The target is a VOC family protein from Alphaproteobacteria, or possibly one domain of such a protein. Its binding site consists mostly of loops: an acidic stretch at D71 and D72, a turn at P98 and D99, a segment running from the strand residue W118 through P119, D120 and R122 to D125, and the C-terminal tail from T149 to R155.

Target sequence: MPATGLNHLSIPTSNLEKSVAFYREYFQMEPIPTYNFGFRTQYMRCGNQQVHVFELPETETRYQHFAMNVDDFMAVYEKASKAGLLDTTFGNPVNEMPDGSVQMYLRDPGGNLVEVDWPDARTLDQTKIPEWKKLSERHEQVGENLQATLYHTGR

The starting design was a helical minibinder of 90 residues: SELLERAAGRQYRVILHVTGDEDKAREAAARVKARAAARGVRPDDEEGINEAERETFYEVGREILAELDPGDPRDRAIARRIRYIKKNWR

The two are predicted to dock like this:
Amino acid sequence: MPATGLNHLSIPTSNLEKSVAFYREYFQMEPIPTYNFGFRTQYMRCGNQQVHVFELPETETRYQHFAMNVDDFMAVYEKASKAGLLDTTFGNPVNEMPDGSVQMYLRDPGGNLVEVDWPDARTLDQTKIPEWKKLSERHEQVGENLQATLYHTGR
Amino acid sequence: SELLERAAGRQYRVILHVTGDEDKAREAAARVKARAAARGVRPDDEEGINEAERETFYEVGREILAELDPGDPRDRAIARRIRYIKKNWR
């Protein structure tokens, strides 16, 4: 019997209030009823899924990340750029993919790496994003690389 | 053609992003190809292919908007996504 989908994501923070405020402000996620695990935790609604934020000792992850679909890519970019949160761990913080989609990377208050995806570069104003680069200009895309795409599911 | 397949793929992703509905996304992608074929758009005519793609999005977007319940917050979000994409289509 195969797995049928991702159920939720759980992420650490050293400051629950700051992380909850960040996800409310940047992604319009709202807190929802949360079980008592004996440590500080807040479940947050993310479309038809959940992100669980827990306050336990943790170190910043270098490469591990998750990705968000958003209704307004530019609004998230502008907030992250103004706050100095755009992340360069994989080189450029905003990348146009071979399939014509766009990804950006930012850090939340817990040090978690967050990716934000957009399905079509032509529906964004690139002139407002000086960090914008094509992935193909940095790394050659050949063969099956040109067939890769994301599902862009969720609302 | 490669250009046409890429255009259909973009339409698929955009409609999936807007609606969360794989069937609507598949139908829209197929319609891009059908529109280009009906116009005799050549495989290397990127402008003609992109125009077919854009017109398909406007047509599909109108059909989706006509089905929505303005009292349903999920449907209002779908409407916002369609308007955002139409406003920024380059």

In this design, binder helix 1 lay against target D99 and the W118 to R122 segment, and helix 3 paired E53 with target R122. Helix 4 ran from target D71 and D72 across W118 to T123.

All structures and outcomes described here are computed predictions, and none has been checked by experiment. Each variant was built on, and compared with, the best design up to that point, called the parent sequence.

## Variant 1: R81->Y

The substitution R81->Y, in binder helix 4, sharply decreased predicted affinity. The arginine had rested against target D71 and formed a salt bridge with it, although it also lay near the like-charged target R155. With tyrosine, no reliable binding pose emerged. A neutral ring cannot pair charges with an aspartate, so the salt bridge probably mattered more than any relief from repulsion. The parent sequence was kept.

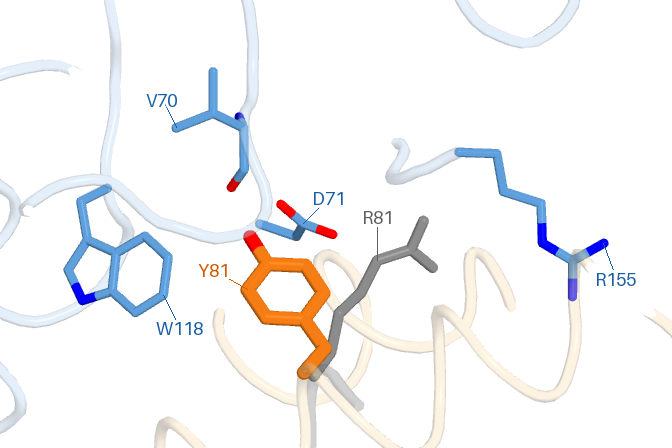
Binder R81->Y near target V70, D71, W118 and R155, with the old side chain in gray, the new one in orange and target residues in blue. Dashes in these pictures mark polar contacts in a single prediction; the text counts only contacts that most of the models share.

## Variant 2: A77->Q

Predicted affinity increased with A77->Q, one turn earlier in helix 4. Alanine had only grazed target D71, whereas the longer glutamine lay against it and formed a hydrogen bond. An amide suits this spot because it can donate to a carboxylate without adding charge.

The target's tail also became engaged. Binder L16 touched target T153, and backbone hydrogen bonds linked binder L16 to target G154 and binder H17 to target H152. Binder R81 no longer sat in a repulsive arrangement with target R155. These indirect changes may have contributed, and the variant became the parent sequence.

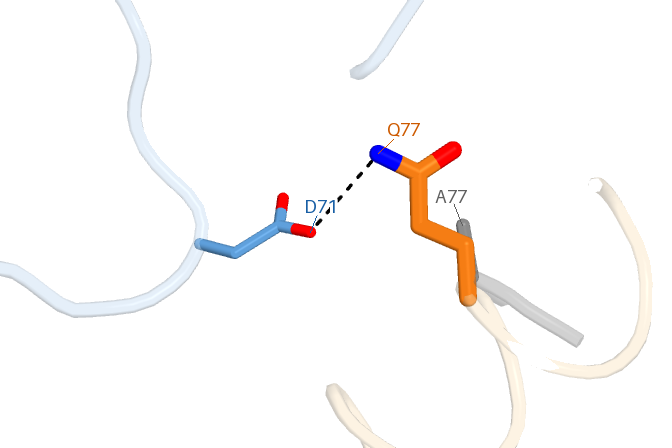
Binder A77->Q beside target D71.

## Variant 3: V14->G

In helix 1, V14->G decreased predicted affinity. Valine had nestled against target P119 and D120, while glycine made only glancing contact with P119. Removing the side chain probably left a gap, and the flexibility of glycine may also have weakened the helix. The substitution was dropped.

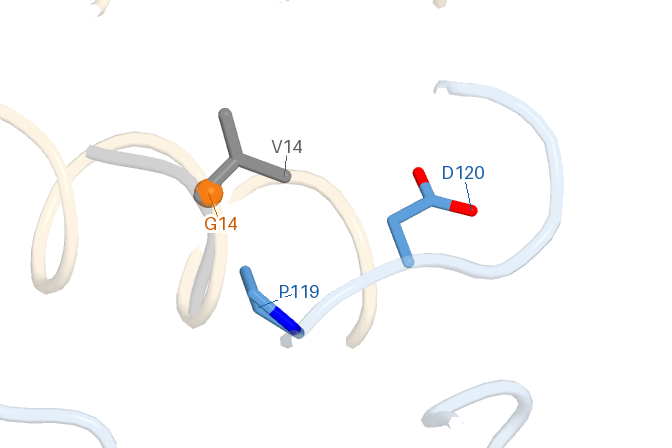
Binder V14->G with target P119 and D120.

## Variant 4: T19->D

A large decrease in predicted affinity followed T19->D, also in helix 1. The threonine had made no lasting contact with the target, yet the variant could not be placed with confidence. The contacts do not explain this result. Aspartate may have disturbed the binder's own structure, but that is conjecture. T19 was retained.

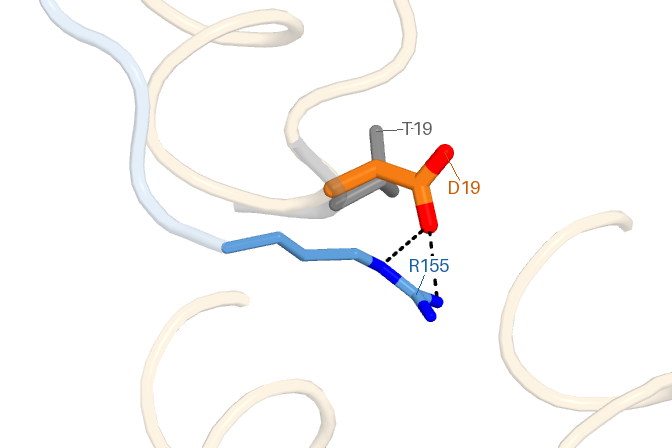
Binder T19->D, shown with target R155.

## Variant 5: H17->G

H17->G lowered predicted affinity steeply. This helix 1 histidine had laid its ring against target W118 and P119 while its backbone hydrogen-bonded to target H152. The glycine variant had no dependable pose. Tryptophan and proline offer good surfaces for a ring to rest on, and losing that fit, along with some backbone rigidity, probably undermined the interface. The parent sequence stayed as it was.

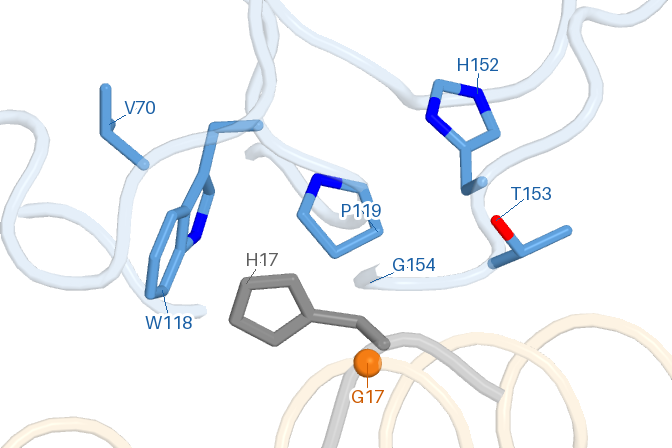
Binder H17->G among target V70, W118, P119, H152, T153 and G154.

## Variant 6: I85->V and K87->R

Together, I85->V and K87->R in helix 4 left predicted affinity essentially unchanged. Isoleucine had reached both target W118 and T123, but the shorter valine reached only T123. Neither lysine nor arginine at binder position 87 made steady contact with the target.

The links from binder L16 and H17 to the target's tail also disappeared, so a lost contact did not always carry a net cost. Because the substitutions came together, one may have offset the other. Neither was carried forward.

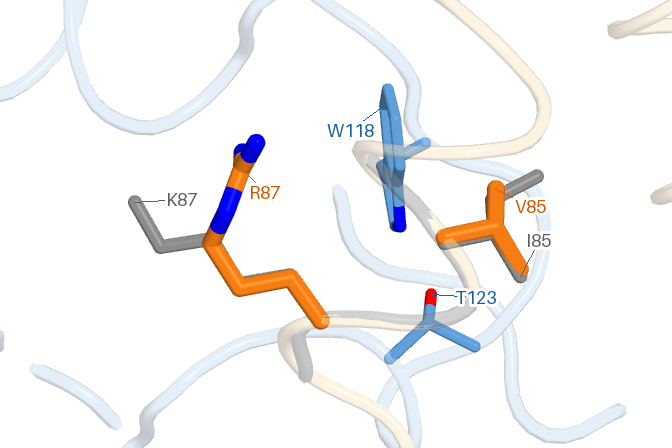
Binder I85->V and K87->R, with target W118 and T123.

## Variant 7: R10->M and Y84->W

Combining R10->M in helix 1 with Y84->W in helix 4 greatly decreased predicted affinity. Binder R10 had leaned on target R122 despite their shared charge. Binder Y84 had lain against target D72 and W118, hydrogen-bonding to D72 and to the backbone of target F73 and M74.

No convincing complex was obtained for the variant. Tryptophan is bulkier than tyrosine and lacks its hydroxyl, which could have broken that polar network, but the effect of the methionine could not be separated. Both substitutions were discarded.

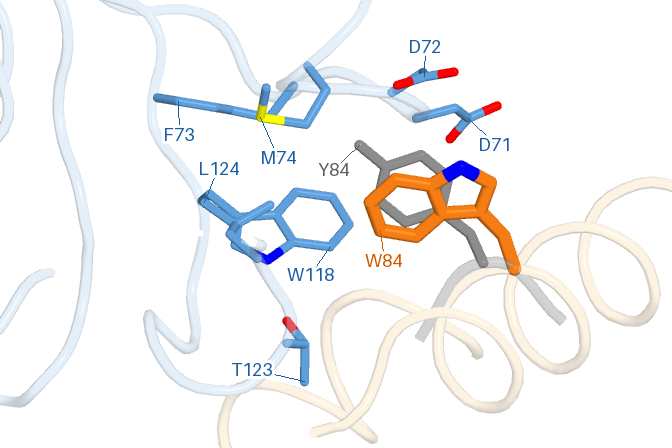
Binder Y84->W with target D71, D72, F73, M74, W118, T123 and L124.

## Variant 8: R74->W and R81->D

Predicted affinity fell a long way with R74->W and R81->D, both in helix 4. Binder R74 had hydrogen-bonded to the backbone of target G154 and rested along R155, while binder R81 had formed its salt bridge with target D71.

The variant's binding pose was uncertain. Aspartate would put a negative charge next to D71, and the result agreed with R81->Y in suggesting a need for positive charge there. Tryptophan at position 74 may have added to the loss. The parent sequence was retained.

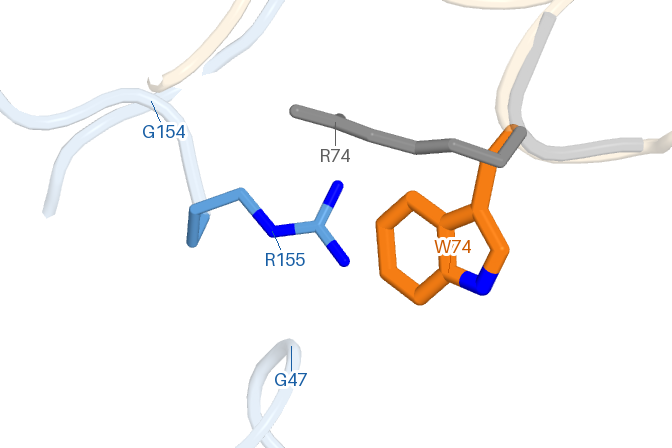
Binder R74->W with target G47, G154 and R155, the variant being overlaid on the earlier design's pose.

## Variant 9: H17->L and N50->H

H17->L in helix 1, paired with N50->H in helix 3, produced a large decrease in predicted affinity. Leucine still touched target W118 and P119, but its backbone bonded to target R155 in place of H152. The histidine at position 50 preserved the asparagine's hydrogen bond to target R122 and also leaned against that residue.

Elsewhere, binder R10 gained contact with target D120, while binder R6 and L16 lost their hydrogen bonds to the backbone of target P98 and G154, respectively. The altered hold on the tail may have been costly, although neither substitution could be blamed alone. Neither was kept.

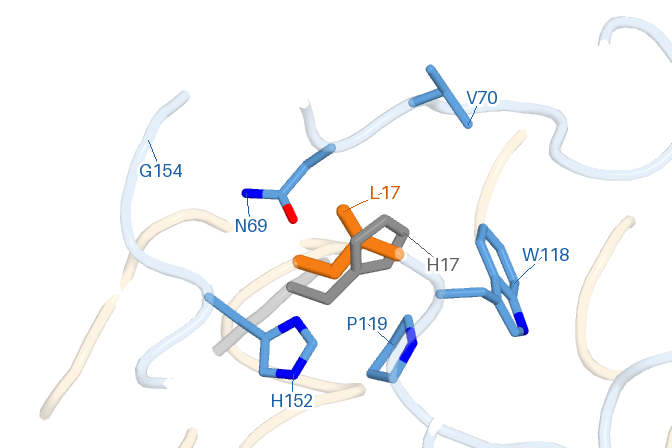
Binder H17->L with target N69, V70, W118, P119, H152 and G154.

## Variant 10: R13->N and Y58->R

R13->N in helix 1, paired with Y58->R in helix 3, produced a large increase in predicted affinity. Binder R13 had formed a salt bridge with target D99 and hydrogen bonds to the backbone of D99 and P119. Asparagine gave these up, stayed against target H152 and hydrogen-bonded to target T149. Binder R10 gained contact with target D120, and binder V14 lost contact with target P119.

A short, neutral amide may have fitted beside the tail better than a long arginine. Position 58 had no steady target contact before or after, but it could have acted through the binder's fold, so the gain belonged to the pair. This variant became the parent sequence.

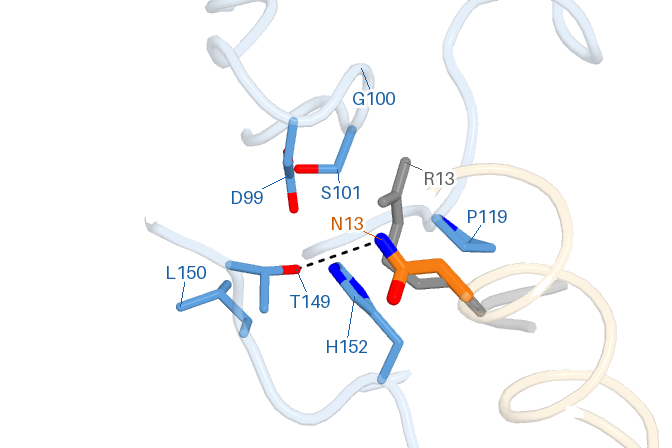
Binder R13->N with target D99, G100, S101, P119, T149, L150 and H152.

## Variant 11: H17->Y

With H17->Y, predicted affinity decreased markedly. Tyrosine preserved the histidine's contacts with target W118, P119 and H152, extended to target N69 and G154, and hydrogen-bonded to the backbone of target V70. Binder R80 also gained a salt bridge with target D71.

However, binder L16 lost its backbone bond to target G154, binder R10 left target D120, and the hydrogen bond from binder R81 shifted from target R155 to G154. The larger ring may have displaced its neighbours. Taken with the glycine and leucine variants, this suggested that histidine's particular size and polarity suited the position, and H17 was kept.

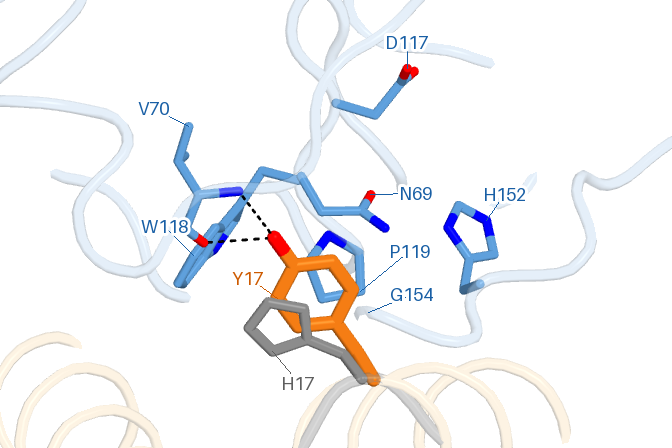
Binder H17->Y with target N69, V70, D117, W118, P119, H152 and G154.

## Variant 12: R10->F and E53->L

The substitutions R10->F in helix 1 and E53->L in helix 3 decreased predicted affinity severely. Binder R10 had touched target D120, and binder E53 had formed a salt bridge with target R122, although each also lay near a like charge.

The variant yielded no trustworthy pose. Nonpolar side chains remove those repulsions, but they also remove the attractions and leave the target's charges without partners. That probably outweighed any benefit, though the share of each substitution was unknown. Both were rejected.

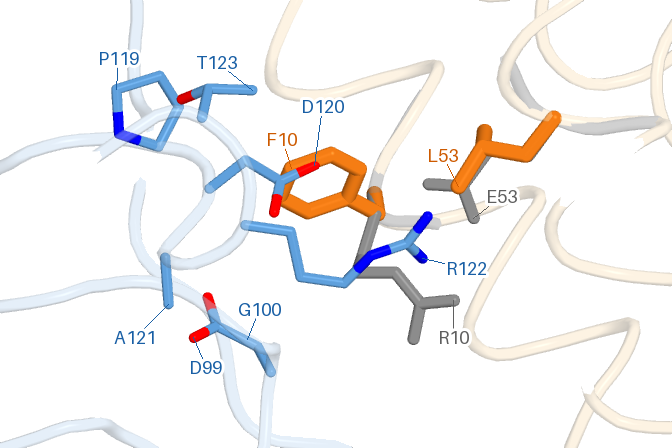
Binder R10->F and E53->L with target D99, G100, P119, D120, A121, R122 and T123, the variant being overlaid on the earlier design's pose.

## Variant 13: Y84->F

Y84->F caused a steep decrease in predicted affinity. Phenylalanine stayed against target W118 but lost contact with target D72 and the hydrogen bonds to D72, F73 and M74. Nearby, binder I85 left target W118 and binder N88 left target L124. Binder R10 moved from target D120 to R122, which binder W89 now also touched.

Because these two side chains differ only by a hydroxyl, that group appeared to anchor this part of helix 4, a reading also consistent with the tryptophan variant. The tyrosine was retained.

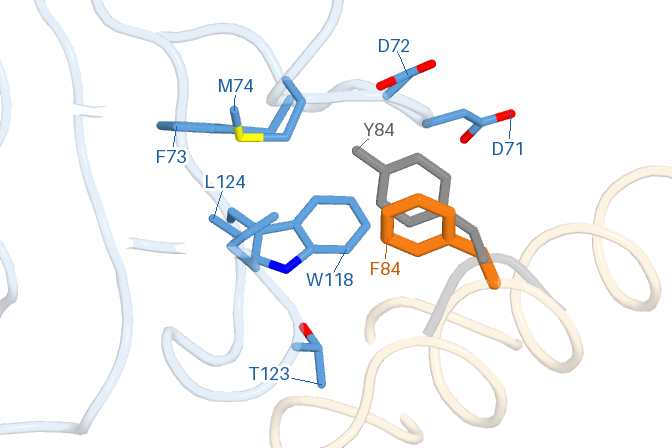
Binder Y84->F with target D71, D72, F73, M74, W118, T123 and L124.

## Variant 14: V14->F

Predicted affinity was much lower after V14->F. Valine had fitted against target D120, whereas the phenylalanine variant found no credible pose. The ring was probably too large for the space beside the target loop. Since glycine had also fared worse, the position seemed to call for a compact side chain, and valine stayed.

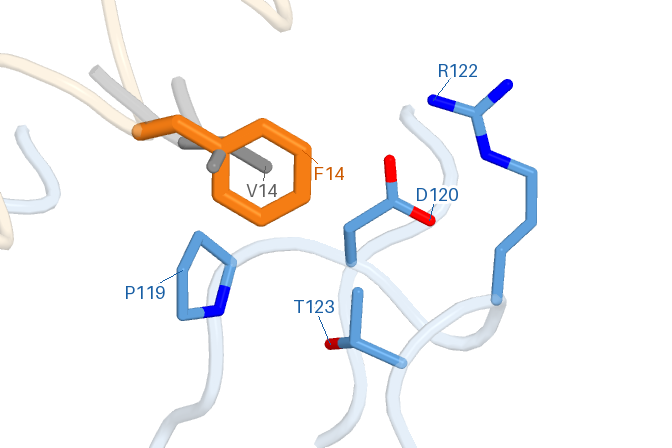
Binder V14->F with target P119, D120, R122 and T123.

## Variant 15: N50->A and Y84->F

N50->A together with Y84->F decreased predicted affinity by a wide margin. Binder N50 had rested against target R122 and hydrogen-bonded to it, but alanine scarcely reached it. Phenylalanine touched target W118 and L124 and again lacked the tyrosine's hydrogen bonds. Binder R10 again moved from target D120 to R122, and binder N88 left target L124.

Y84->F had caused a large loss by itself, so this result said little about N50->A beyond its failure to compensate. The parent sequence was unchanged.

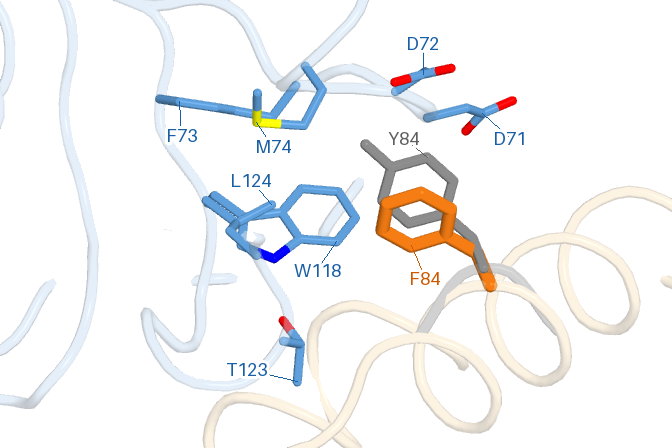
Binder Y84->F with target D71, D72, F73, M74, W118, T123 and L124.

## The resulting design

The best design overall was variant 10, which carried R13->N, Y58->R and A77->Q. Its predicted affinity was far higher than that of the starting design, and its interface was modelled with confidence.

Final sequence: SELLERAAGRQYNVILHVTGDEDKAREAAARVKARAAARGVRPDDEEGINEAERETFREVGREILAELDPGDPRDRQIARRIRYIKKNWR

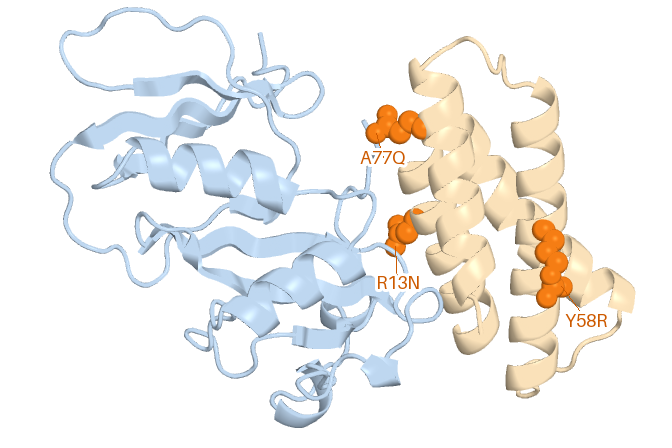
The whole final complex, with the target in pale blue, the binder in pale orange and the side chains that differ from the start as orange spheres.

## What this target wants from a binder

Around target D71 and D72, the predictions favored hydrogen-bond donors on binder helix 4: glutamine at position 77, arginine at 81 and tyrosine at 84, whose hydroxyl could also reach the target backbone. Against target W118, P119 and D120, they favored a close fit from helix 1, with valine at 14 and histidine at 17.

Support elsewhere came from paired substitutions and was less certain. Asparagine at binder position 13, accompanied by arginine at 58, suited the target's tail, which binder L16 and R74 also held. Binder R10, N50 and E53 supplied charged or polar partners for target D120 and R122.

The predictions argued against glycine or larger rings at binder positions 14 and 17, aspartate at 19, loss of the positive charge at 81 or the hydroxyl at 84, and nonpolar replacement of R10 and E53 together. Overall, they favored side chains of the right size with well-placed polar groups over added bulk or hydrophobicity.